# Swapping side chains on a minibinder for a catfish CEACAM5-like protein

The target is a carcinoembryonic antigen-related cell adhesion molecule 5-like protein from the catfish Clarias magur, possibly just one domain of it. The binder is an 86-residue helical minibinder.

Target sequence: MDYSITDGPENVRVVAAPMGPSYSGSNLTLTCSADSSPAAEFQWAMNGAELSEMGQELRLSNIQSSHSGNYTCMAHNKQSLRYATSESISITVLAVKG

Starting binder sequence: SLRKRRLRRELREVIKNMVDFYKLIGGNSLSPEIRARMDRVAEEGEVSLEEAERLLELFKKSKAPSASFYVDWLTRIVELLRMLQQ

Co-folded model of the target and the binder:
Amino acid sequence: MDYSITDGPENVRVVAAPMGPSYSGSNLTLTCSADSSPAAEFQWAMNGAELSEMGQELRLSNIQSSHSGNYTCMAHNKQSLRYATSESISITVLAVKG
Amino acid sequence: SLRKRRLRRELREVIKNMVDFYKLIGGNSLSPEIRARMDRVAEEGEVSLEEAERLLELFKKSKAPSASFYVDWLTRIVELLRMLQQ
Repeated sequence: MDYSITDGPENVRVVAAPMGPSYSGSNLTLTCSADSSPAAEFQWAMNGAELSEMGQELRLSNIQSSHSGNYTCMAHNKQSLRYATSESISITVLAVKG
Repeated sequence: SLRKRRLRRELREVIKNMVDFYKLIGGNSLSPEIRARMDRVAEEGEVSLEEAERLLELFKKSKAPSASFYVDWLTRIVELLRMLQQ
């Protein structure tokens, strides 16, 4: 089988852990994945601005209201030189539970 | 000829991918010089060999997180432009 065309990136998606509301002072991890051959490289953005974090995981520690925003992940295939973006995931950091 | 048409098509595609990414993510992590040059490339949709080589040099020194994506795109752009000049 002759495969001269690389695949992807496709189906770029983000999941948050833990699930549910995000409270001030807690930790949140966003994980990005994509269907890509060869494996994609990842870059994160918040509110349309590039973040310094790279790789599949964006680890947010001791989160505050300033971490609230719309996050996207961009996946890049080094062979095809194509990229794709995830749907935006909205994070809202709530005050401590009352 | 046919080979040069294929090279020009690929060149346009790689430039478009780079420009679309630049417009999407913005230049907030890029130096003012890189931003000014990328804005011009985005406006024109083309880049000369000299300008591509200069951008590649700048991105290789850049500390922006996505700099490696730009290096990959510009390395291929420079290669294609050189091939088109024979």

The site on the target is a patch of strands edged by loops. The strands supply E41 to A45, M74 to H76, L81 to Y83, and T85. The loops supply G48 to S52, M54 and K78. It is a mixed surface: greasy at M74 and L81, aromatic at Y83, acidic at E41 and E50, basic at K78 and R82.

The binder meets it with helix 1, the loop after it, and helix 4 with the loop just before it. In helix 1, F21 sits against target M74 and Y83, and I25 against E50 and M74. In the loops, N28, S29 and S66 hydrogen-bond to E50, while P65 rests on E50, S52 and M54. In helix 4, F69 covers E41, Q43 and H76, W73 covers H76 and L81, and D72 forms a salt bridge with K78.

Each mutant below is compared with the parent sequence, meaning the best design so far. All structures and binding effects here are computed estimates, and only experiments could confirm them.

## D20->L with R76->F

Problem: My colleague thinks that swapping D20->L in helix 1 and R76->F in helix 4 makes the binder hold the target more poorly than the parent sequence does. Is that right?

Solution: Yes, the colleague's view matches the prediction: binding is modelled as far weaker, and the parent stays. Before the swaps, D20 lies against target Y83 and bonds to it through its backbone, while R76 lies against L81. Afterwards the model settles on no reliable placement, so the new contacts cannot be read. Both swaps trade a charged side chain for a greasy one, which may be the trouble, but the pair cannot be separated.

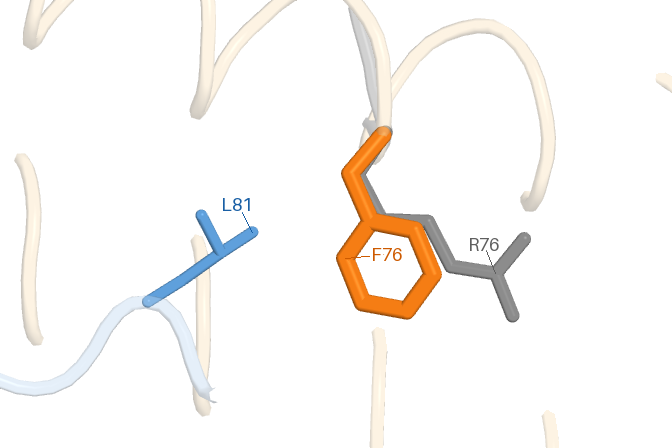
Close-up of R76->F beside target L81, with the old side chain in gray, the new one in orange and the target in blue. Only one of the repeated predictions is pictured each time, with dashes for its possible hydrogen bonds; only those that persist from model to model count as bonds in the text.

## D72->E

Problem: Is predicted binding lower or higher after D72->E in helix 4?

Solution: Neither; it is predicted to be essentially the same, and the parent stays. D72 forms a salt bridge with target K78 and touches H76, though it also sits near the like-charged E41. E72 stays near E41, gives up the salt bridge but still touches K78, and gains a hydrogen bond to H76. The swap keeps the negative charge, which probably explains why so little changes.

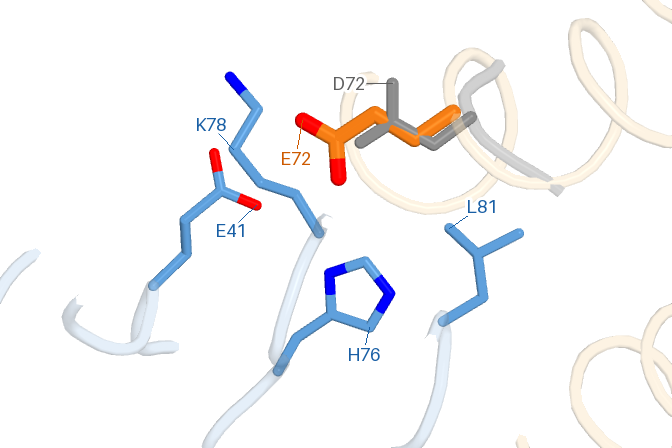
Close-up of D72->E with target E41, H76, K78 and L81.

## P65->H with S66->Y

Problem: Would a mutant carrying P65->H and S66->Y, in the loop before helix 4, bind better or worse than the parent sequence?

Solution: Far worse, by prediction, so the parent stays. P65 rests on target E50, S52 and M54, and S66 bonds to E50 through both its backbone and its side chain. With H65 and Y66 the model finds no dependable arrangement, so what replaces those contacts is unknown. Y66 is much larger than S66, and a lack of room is one plausible cause.

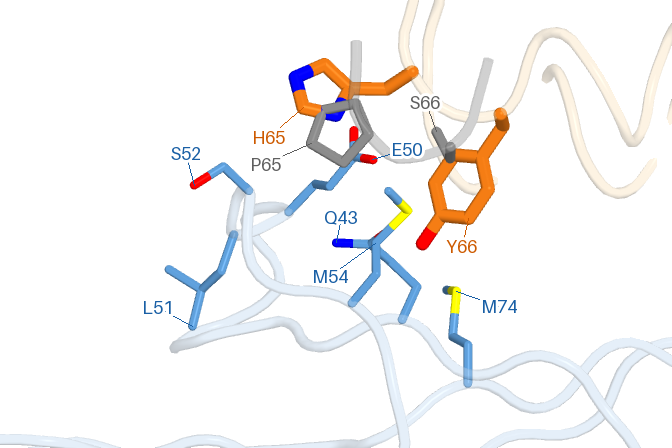
Close-up of P65->H and S66->Y with target Q43, E50, L51, S52, M54 and M74.

## L24->A with S29->N

Problem: Sorry to trouble the room, but are L24->A in helix 1 and S29->N in the loop after it a favourable change for binding?

Solution: Yes, favourable: binding is predicted to be better, and A24 and N29 are carried forward. L24 only grazes target G48, M74, Y83 and T85, and A24 grazes all of these but T85. S29 has a hydrogen bond to E50. N29 keeps one and adds another, from its side chain to the backbone of E50. Nearby, I25 gains a backbone pairing with E50 and contact with Q43. The extra polar reach of asparagine may help, but the two swaps arrive together and neither earns sole credit.

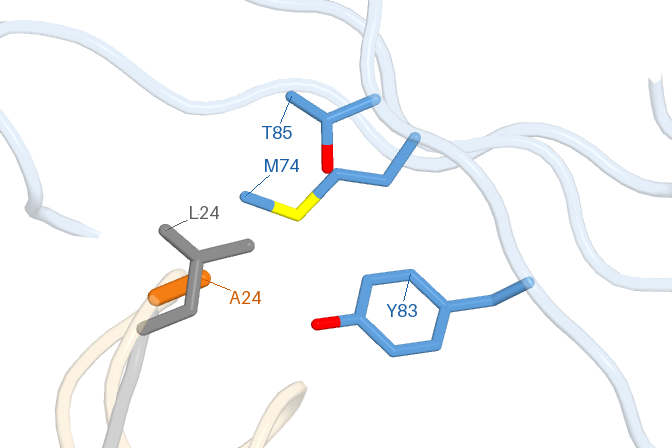
Close-up of L24->A with target M74, Y83 and T85.

## N29->V with F69->W

Problem: Could someone assess whether N29->V in the loop and F69->W in helix 4 give a better or a worse binder?

Solution: Neither; the mutant is predicted to stay comparable, and the parent is kept. N29 loses both hydrogen bonds to target E50, and V29 merely rests against that residue. F69 covers E41, Q43 and H76, whereas W69 also reaches F42, M74 and A75 and hydrogen-bonds to E41. I25 loses its touch on Q43. A likely reading is that the broad aromatic gain at 69 offsets the polar loss at 29, though the pair alone cannot prove it.

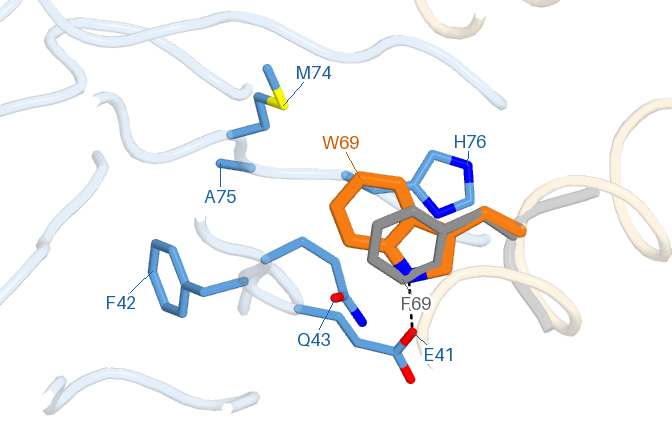
Close-up of F69->W with target E41, F42, Q43, M74, A75 and H76.

## I25->Y with R76->V

Problem: How do I25->Y in helix 1 and R76->V in helix 4 affect the bound state?

Solution: The bound state is predicted to be strongly destabilised, so the parent stays. I25 touches target Q43, E50 and M74 and pairs with E50 through its backbone. Y25 keeps M74 but turns to A45 and T85, and the E50 pairing goes. V76 still lies against L81, as R76 does. Elsewhere, D20 loses its backbone bond to Y83, and N28 and N29 lose bonds to E50, while P65 gains only a contact with L51. The bulkier tyrosine probably disturbs its surroundings, although R76->V may contribute.

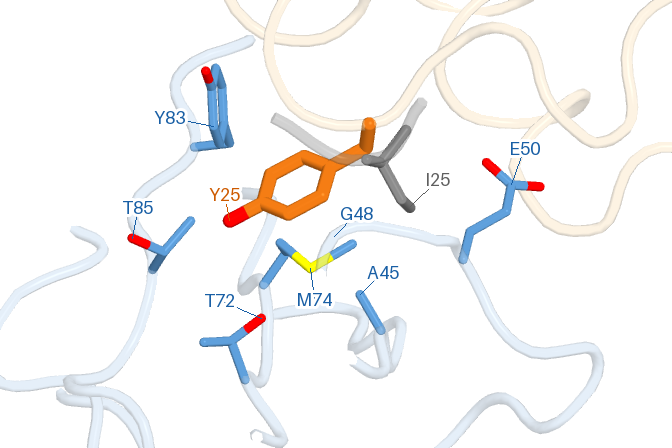
Close-up of I25->Y with target A45, G48, E50, T72, M74, Y83 and T85.

## P65->L with S66->A

Problem: Someone proposes that P65->L and S66->A weaken the hold on the target relative to the parent sequence. Do they?

Solution: Yes, and by a wide margin in the prediction; the parent stays. P65 rests on target E50, S52 and M54, and S66 hydrogen-bonds to E50. Once again the model gives no trustworthy placement, so nothing can be said of where L65 and A66 go. Alanine has no hydroxyl, so it cannot replace the side-chain bond of S66, which may be part of the loss. The share owed to L65 remains open.

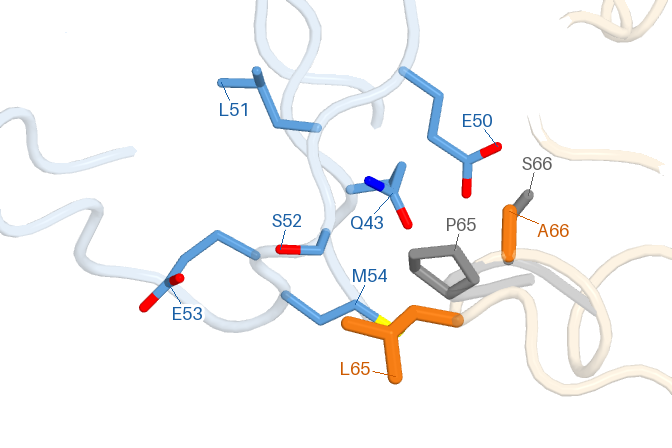
Close-up of P65->L and S66->A with target Q43, E50, L51, S52, E53 and M54.

## N28->K with R76->P

Problem: Does predicted binding go down or up after N28->K in the loop and R76->P in helix 4?

Solution: Down, and far down, so the parent stays. N28 sits on target A49 and its side chain bonds to the backbone of E50, while R76 lies against L81. The mutant has no well-defined predicted placement, which leaves the new contacts unreadable. Proline fits poorly inside a helix, so P76 is a reasonable suspect, but K28 is not cleared.

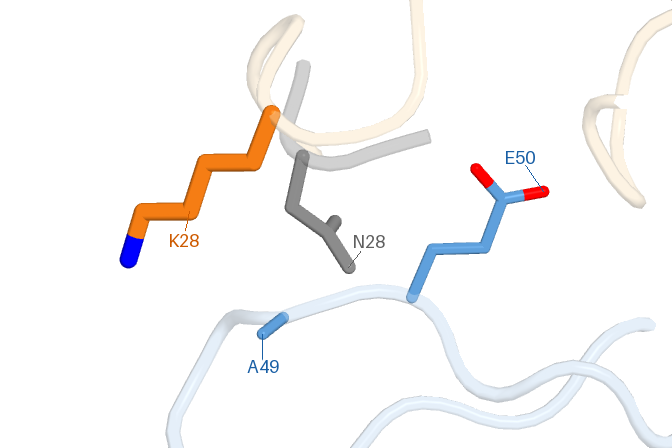
Close-up of N28->K with target A49 and E50.

## N17->D with F69->W

Problem: Is a mutant with N17->D in helix 1 and F69->W in helix 4 better or worse than the parent sequence at binding?

Solution: Better, by prediction, and D17 and W69 are carried forward. N17 bonds through its side chain to the backbone of target L81; D17 instead forms a salt bridge with R82 and touches Y83. W69 extends the reach of F69 to F42, M74 and A75 and adds a hydrogen bond to E41. N28 gains contact with E50, V14 loses L81, and D72 no longer crowds E41. Tryptophan's larger aromatic surface probably helps, but D17 comes with it, so the credit stays shared.

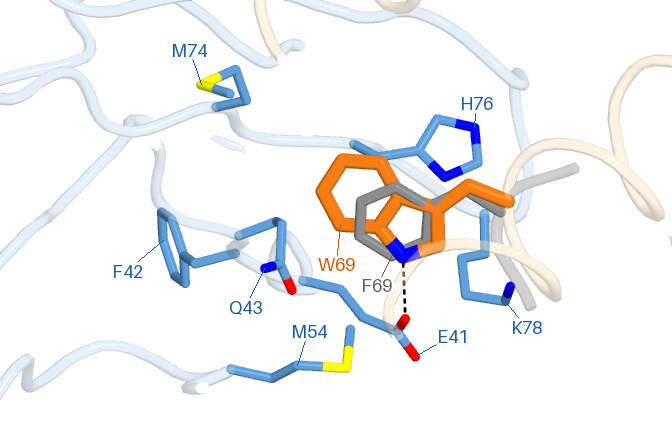
Close-up of F69->W with target E41, F42, Q43, M54, M74, H76 and K78.

## I25->N with W73->F

Problem: If I may ask, are I25->N in helix 1 and W73->F in helix 4 favourable for binding?

Solution: No, they are predicted to be very unfavourable, and the parent stays. I25 touches target E50 and M74 and pairs with E50 through its backbone; N25 keeps only M74. W73 covers H76, L81 and Y83 and bonds to the backbone of L81; F73 keeps only H76. Phenylalanine is smaller and has no side-chain group to replace that hydrogen bond, a likely part of the cost. How much belongs to N25 is unclear.

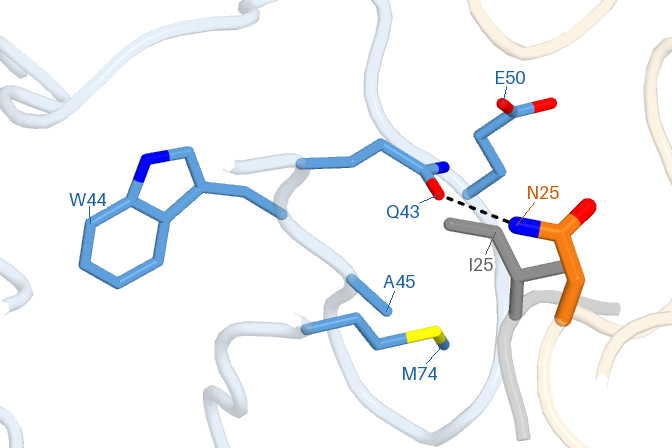
Close-up of I25->N with target Q43, W44, A45, E50 and M74.

## A24->L with E46->S

Problem: Do A24->L in helix 1 and E46->S in a loop turn this into a better or a worse binder?

Solution: Neither; binding is predicted to be about the same, and the parent stays. A24 only brushes target G48 and M74, while L24 settles against M74. In exchange, D20 loses contact with Y83 and N28 loses contact with E50. Residue 46 has no steady contact with the target before or after. The greasy contact at M74 is probably too modest to outweigh what slips elsewhere.

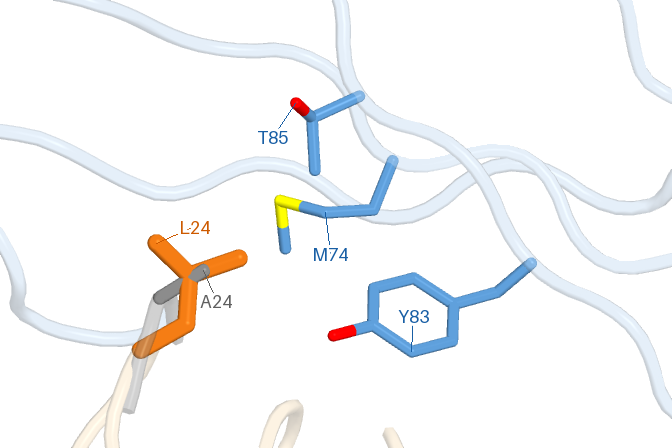
Close-up of A24->L with target M74, Y83 and T85.

## D17->N with N29->L

Problem: What do D17->N in helix 1 and N29->L in the loop do to the bound state?

Solution: They leave it practically unaltered in the prediction, and the parent stays. D17 has a salt bridge to target R82 and sits on Y83; N17 only skims L81, R82 and Y83. N29 has a hydrogen bond to E50; L29 trades it for contact with E50 and S52. P65 gains a backbone bond to Q43. On contacts alone a loss would seem likely, so they do not fully explain the tie.

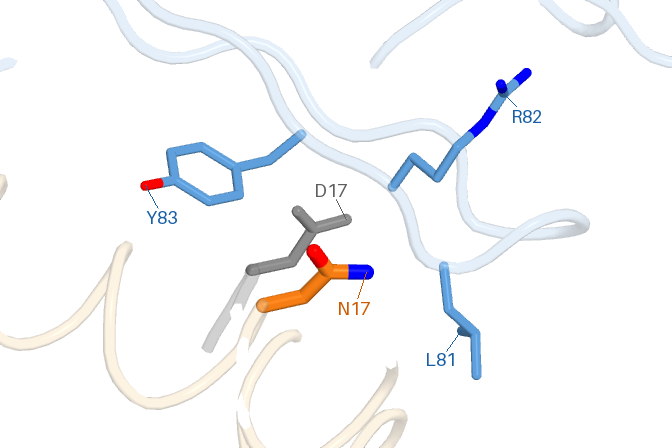
Close-up of D17->N with target L81, R82 and Y83.

## P65->M with W73->T

Problem: A colleague expects P65->M and W73->T to leave the binder weaker than the parent sequence. Is the colleague right?

Solution: Yes, binding is predicted to be worse, and the parent stays. P65 rests on target E50, S52 and M54; M65 keeps the last two and adds a backbone bond to E50. W73 gives up H76, L81 and its bond to the backbone of L81, leaving T73 with only Y83, by contact and hydrogen bond. W69 picks up Y83 as D20 loses it. Threonine is far smaller than tryptophan and probably cannot cover the same surface, though M65 may share the blame.

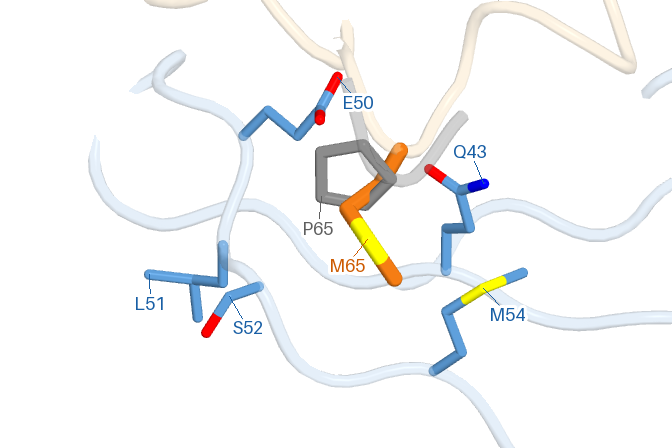
Close-up of P65->M with target Q43, E50, L51, S52 and M54.

## A24->D

Problem: Does the single swap A24->D, in helix 1, lower or raise predicted binding?

Solution: It raises it, and D24 is carried forward. A24 merely brushes target G48 and M74, whereas D24 hydrogen-bonds to Y83 and rests against it. Nearby, P65 gains a backbone bond to Q43 and S66 gains contact with the same residue. Here the swap stands alone, so the predicted gain belongs to it. The likely reason is that a polar side chain can bond with Y83 where alanine cannot.

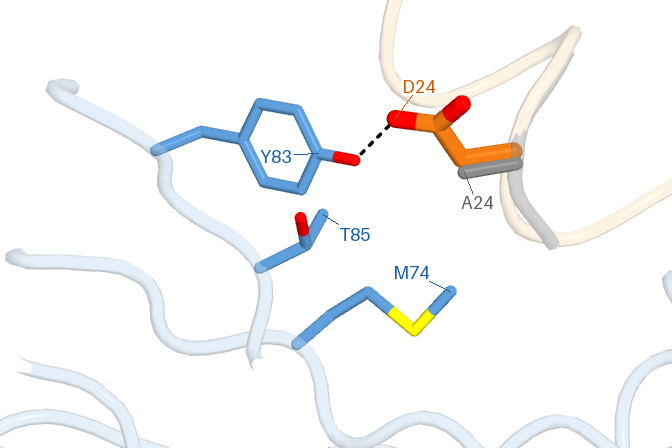
Close-up of A24->D with target M74, Y83 and T85.

## F21->N with N29->D

Problem: Would F21->N in helix 1 and N29->D in the loop make a better or a worse partner for the target than the parent sequence?

Solution: Worse, by prediction, so the parent stays. F21 lies on target M74 and Y83; N21 loses M74 but gains a hydrogen bond to Y83. N29 bonds to E50, while D29 puts a like charge beside it. D17 regains contact with R82 and Y83, and G26 pairs with G48, yet I25 loses M74 and N28 loses both A49 and its E50 bond. Repulsion between D29 and E50 is a plausible cause, with the loss of F21 as another candidate.

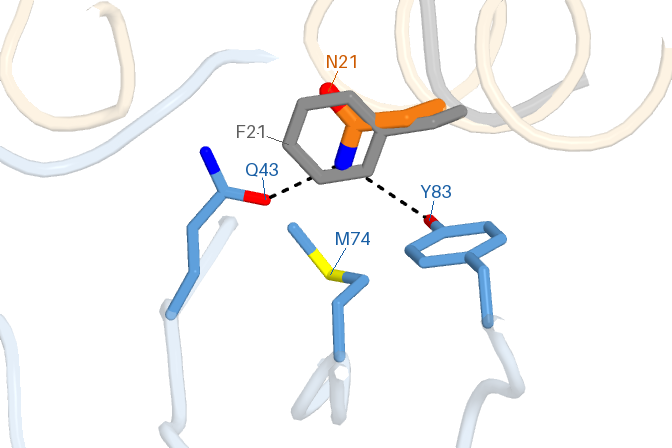
Close-up of F21->N with target Q43, M74 and Y83.

## I25->L with P65->E

Problem: Pardon a fussy question, but are I25->L in helix 1 and P65->E in the loop favourable?

Solution: No, unfavourable: binding is predicted to be worse, and the parent stays. L25 still touches target E50 and M74 but loses the backbone pairing with E50. E65 keeps the backbone bond to Q43, adds one to E50, and stays on S52 and M54. D17 touches R82 and N29 touches E50, while S66 lets go of Q43. An added negative charge close to E50 probably sits badly, but L25 may also matter.

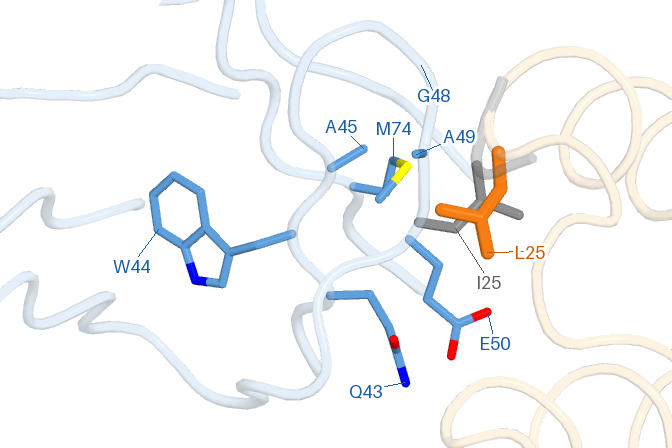
Close-up of I25->L with target Q43, W44, A45, G48, A49, E50 and M74.

## G26->Y with R76->W

Problem: Do G26->Y, in the loop after helix 1, and R76->W, in helix 4, give a better or a worse binder?

Solution: A worse one, by prediction, and the parent stays. G26 only brushes target G48 and E50; Y26 pairs with both through its backbone and sits on A49. W76 touches L81 just as R76 does. Meanwhile I25 loses its pairing with E50, and N28 loses contact with A49 and E50. The large tyrosine probably displaces its neighbours, though W76 cannot be ruled out.

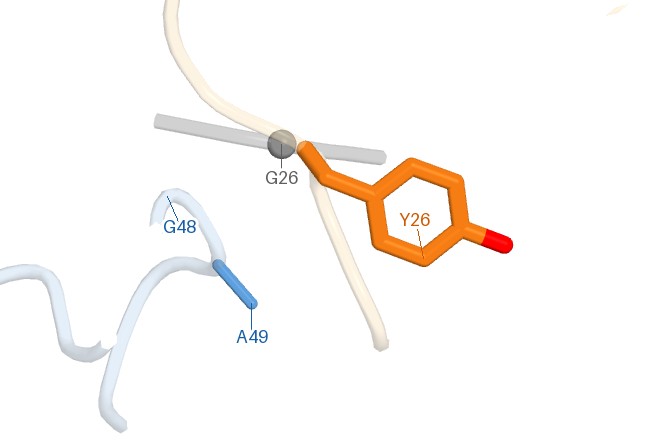
Close-up of G26->Y with target G48 and A49.

## D24->Y with P65->H

Problem: How would one describe the effect of D24->Y in helix 1 and P65->H in the loop on the bound state?

Solution: As strongly destabilising, in the prediction; the parent stays. D24 bonds to target Y83 and rests on it. Y24 leaves Y83 for a hydrogen bond to T72 and contact with M74 and T85. H65 has backbone bonds to Q43 and E50 but touches only S52, without the E50 and M54 contacts of P65. I25 loses its E50 pairing, and N28 loses A49 and its E50 bond. Tyrosine's bulk in place of a small acid may be to blame, but H65 changes too.

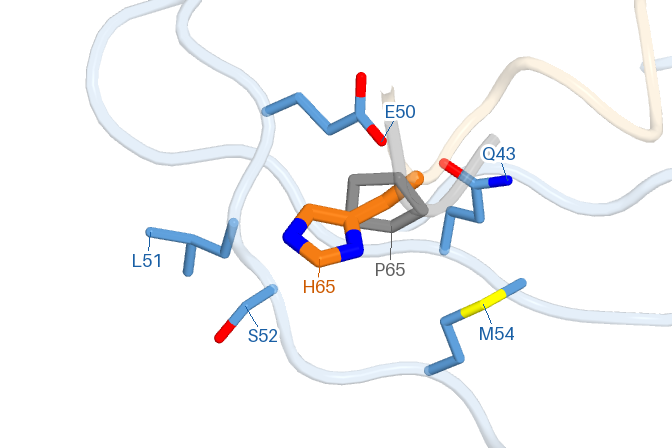
Close-up of P65->H with target Q43, E50, L51, S52 and M54.

## The design that remains

The best design overall is the parent sequence as it now stands. It differs from the start by N17->D, L24->D, S29->N and F69->W, and it is predicted to bind far better than the start.

Final binder sequence: SLRKRRLRRELREVIKDMVDFYKDIGGNNLSPEIRARMDRVAEEGEVSLEEAERLLELFKKSKAPSASWYVDWLTRIVELLRMLQQ

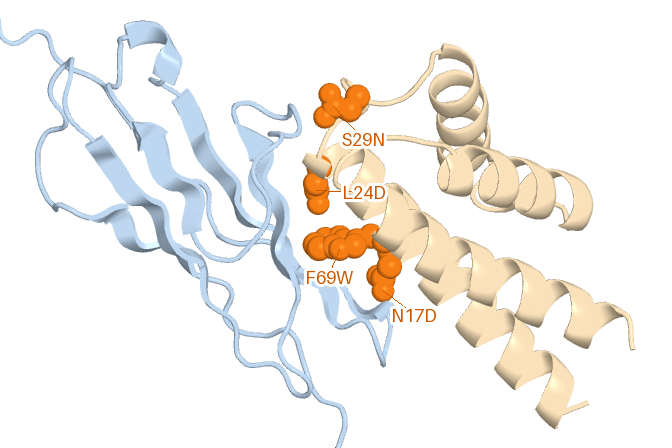
The whole final complex, with the target in pale blue, the binder in pale orange and the side chains that differ from the start as orange spheres.

## What this target wants from a binder

The predictions favor a broad aromatic side chain at 69, facing E41 to Q43 and M74 to H76. Tryptophan appears there in one gain and one tie, always with a partner swap, so its credit is likely rather than proven. They also favor keeping W73 over H76, L81 and Y83, since both smaller replacements come with losses.

Facing Y83, position 24 does best with aspartate, the one lesson here that rests on a single swap. Leucine in place of alanine there brings no clear change, and tyrosine in place of aspartate accompanies a large loss. F21, on M74 and Y83, looks worth keeping, though its only test is a shared one.

Around E50, the predictions favor I25, N28, P65 and S66 as they are. Every mutant that alters any of them is predicted to be worse, but never through a lone swap, so the blame stays divided. Position 29 is more forgiving: asparagine arrives with a gain, valine and leucine with ties, and aspartate with a loss. Extra negative charge near E50 is best avoided, as is bulk at G26.

Elsewhere, D72 tolerates glutamate, which keeps the charge that K78 and H76 can meet. Position 17 accepts aspartate or asparagine, and its contacts come and go, so little should be staked on it. R76 is best left against L81: all four of its replacements accompany losses, even when that contact survives, and the contacts do not say why.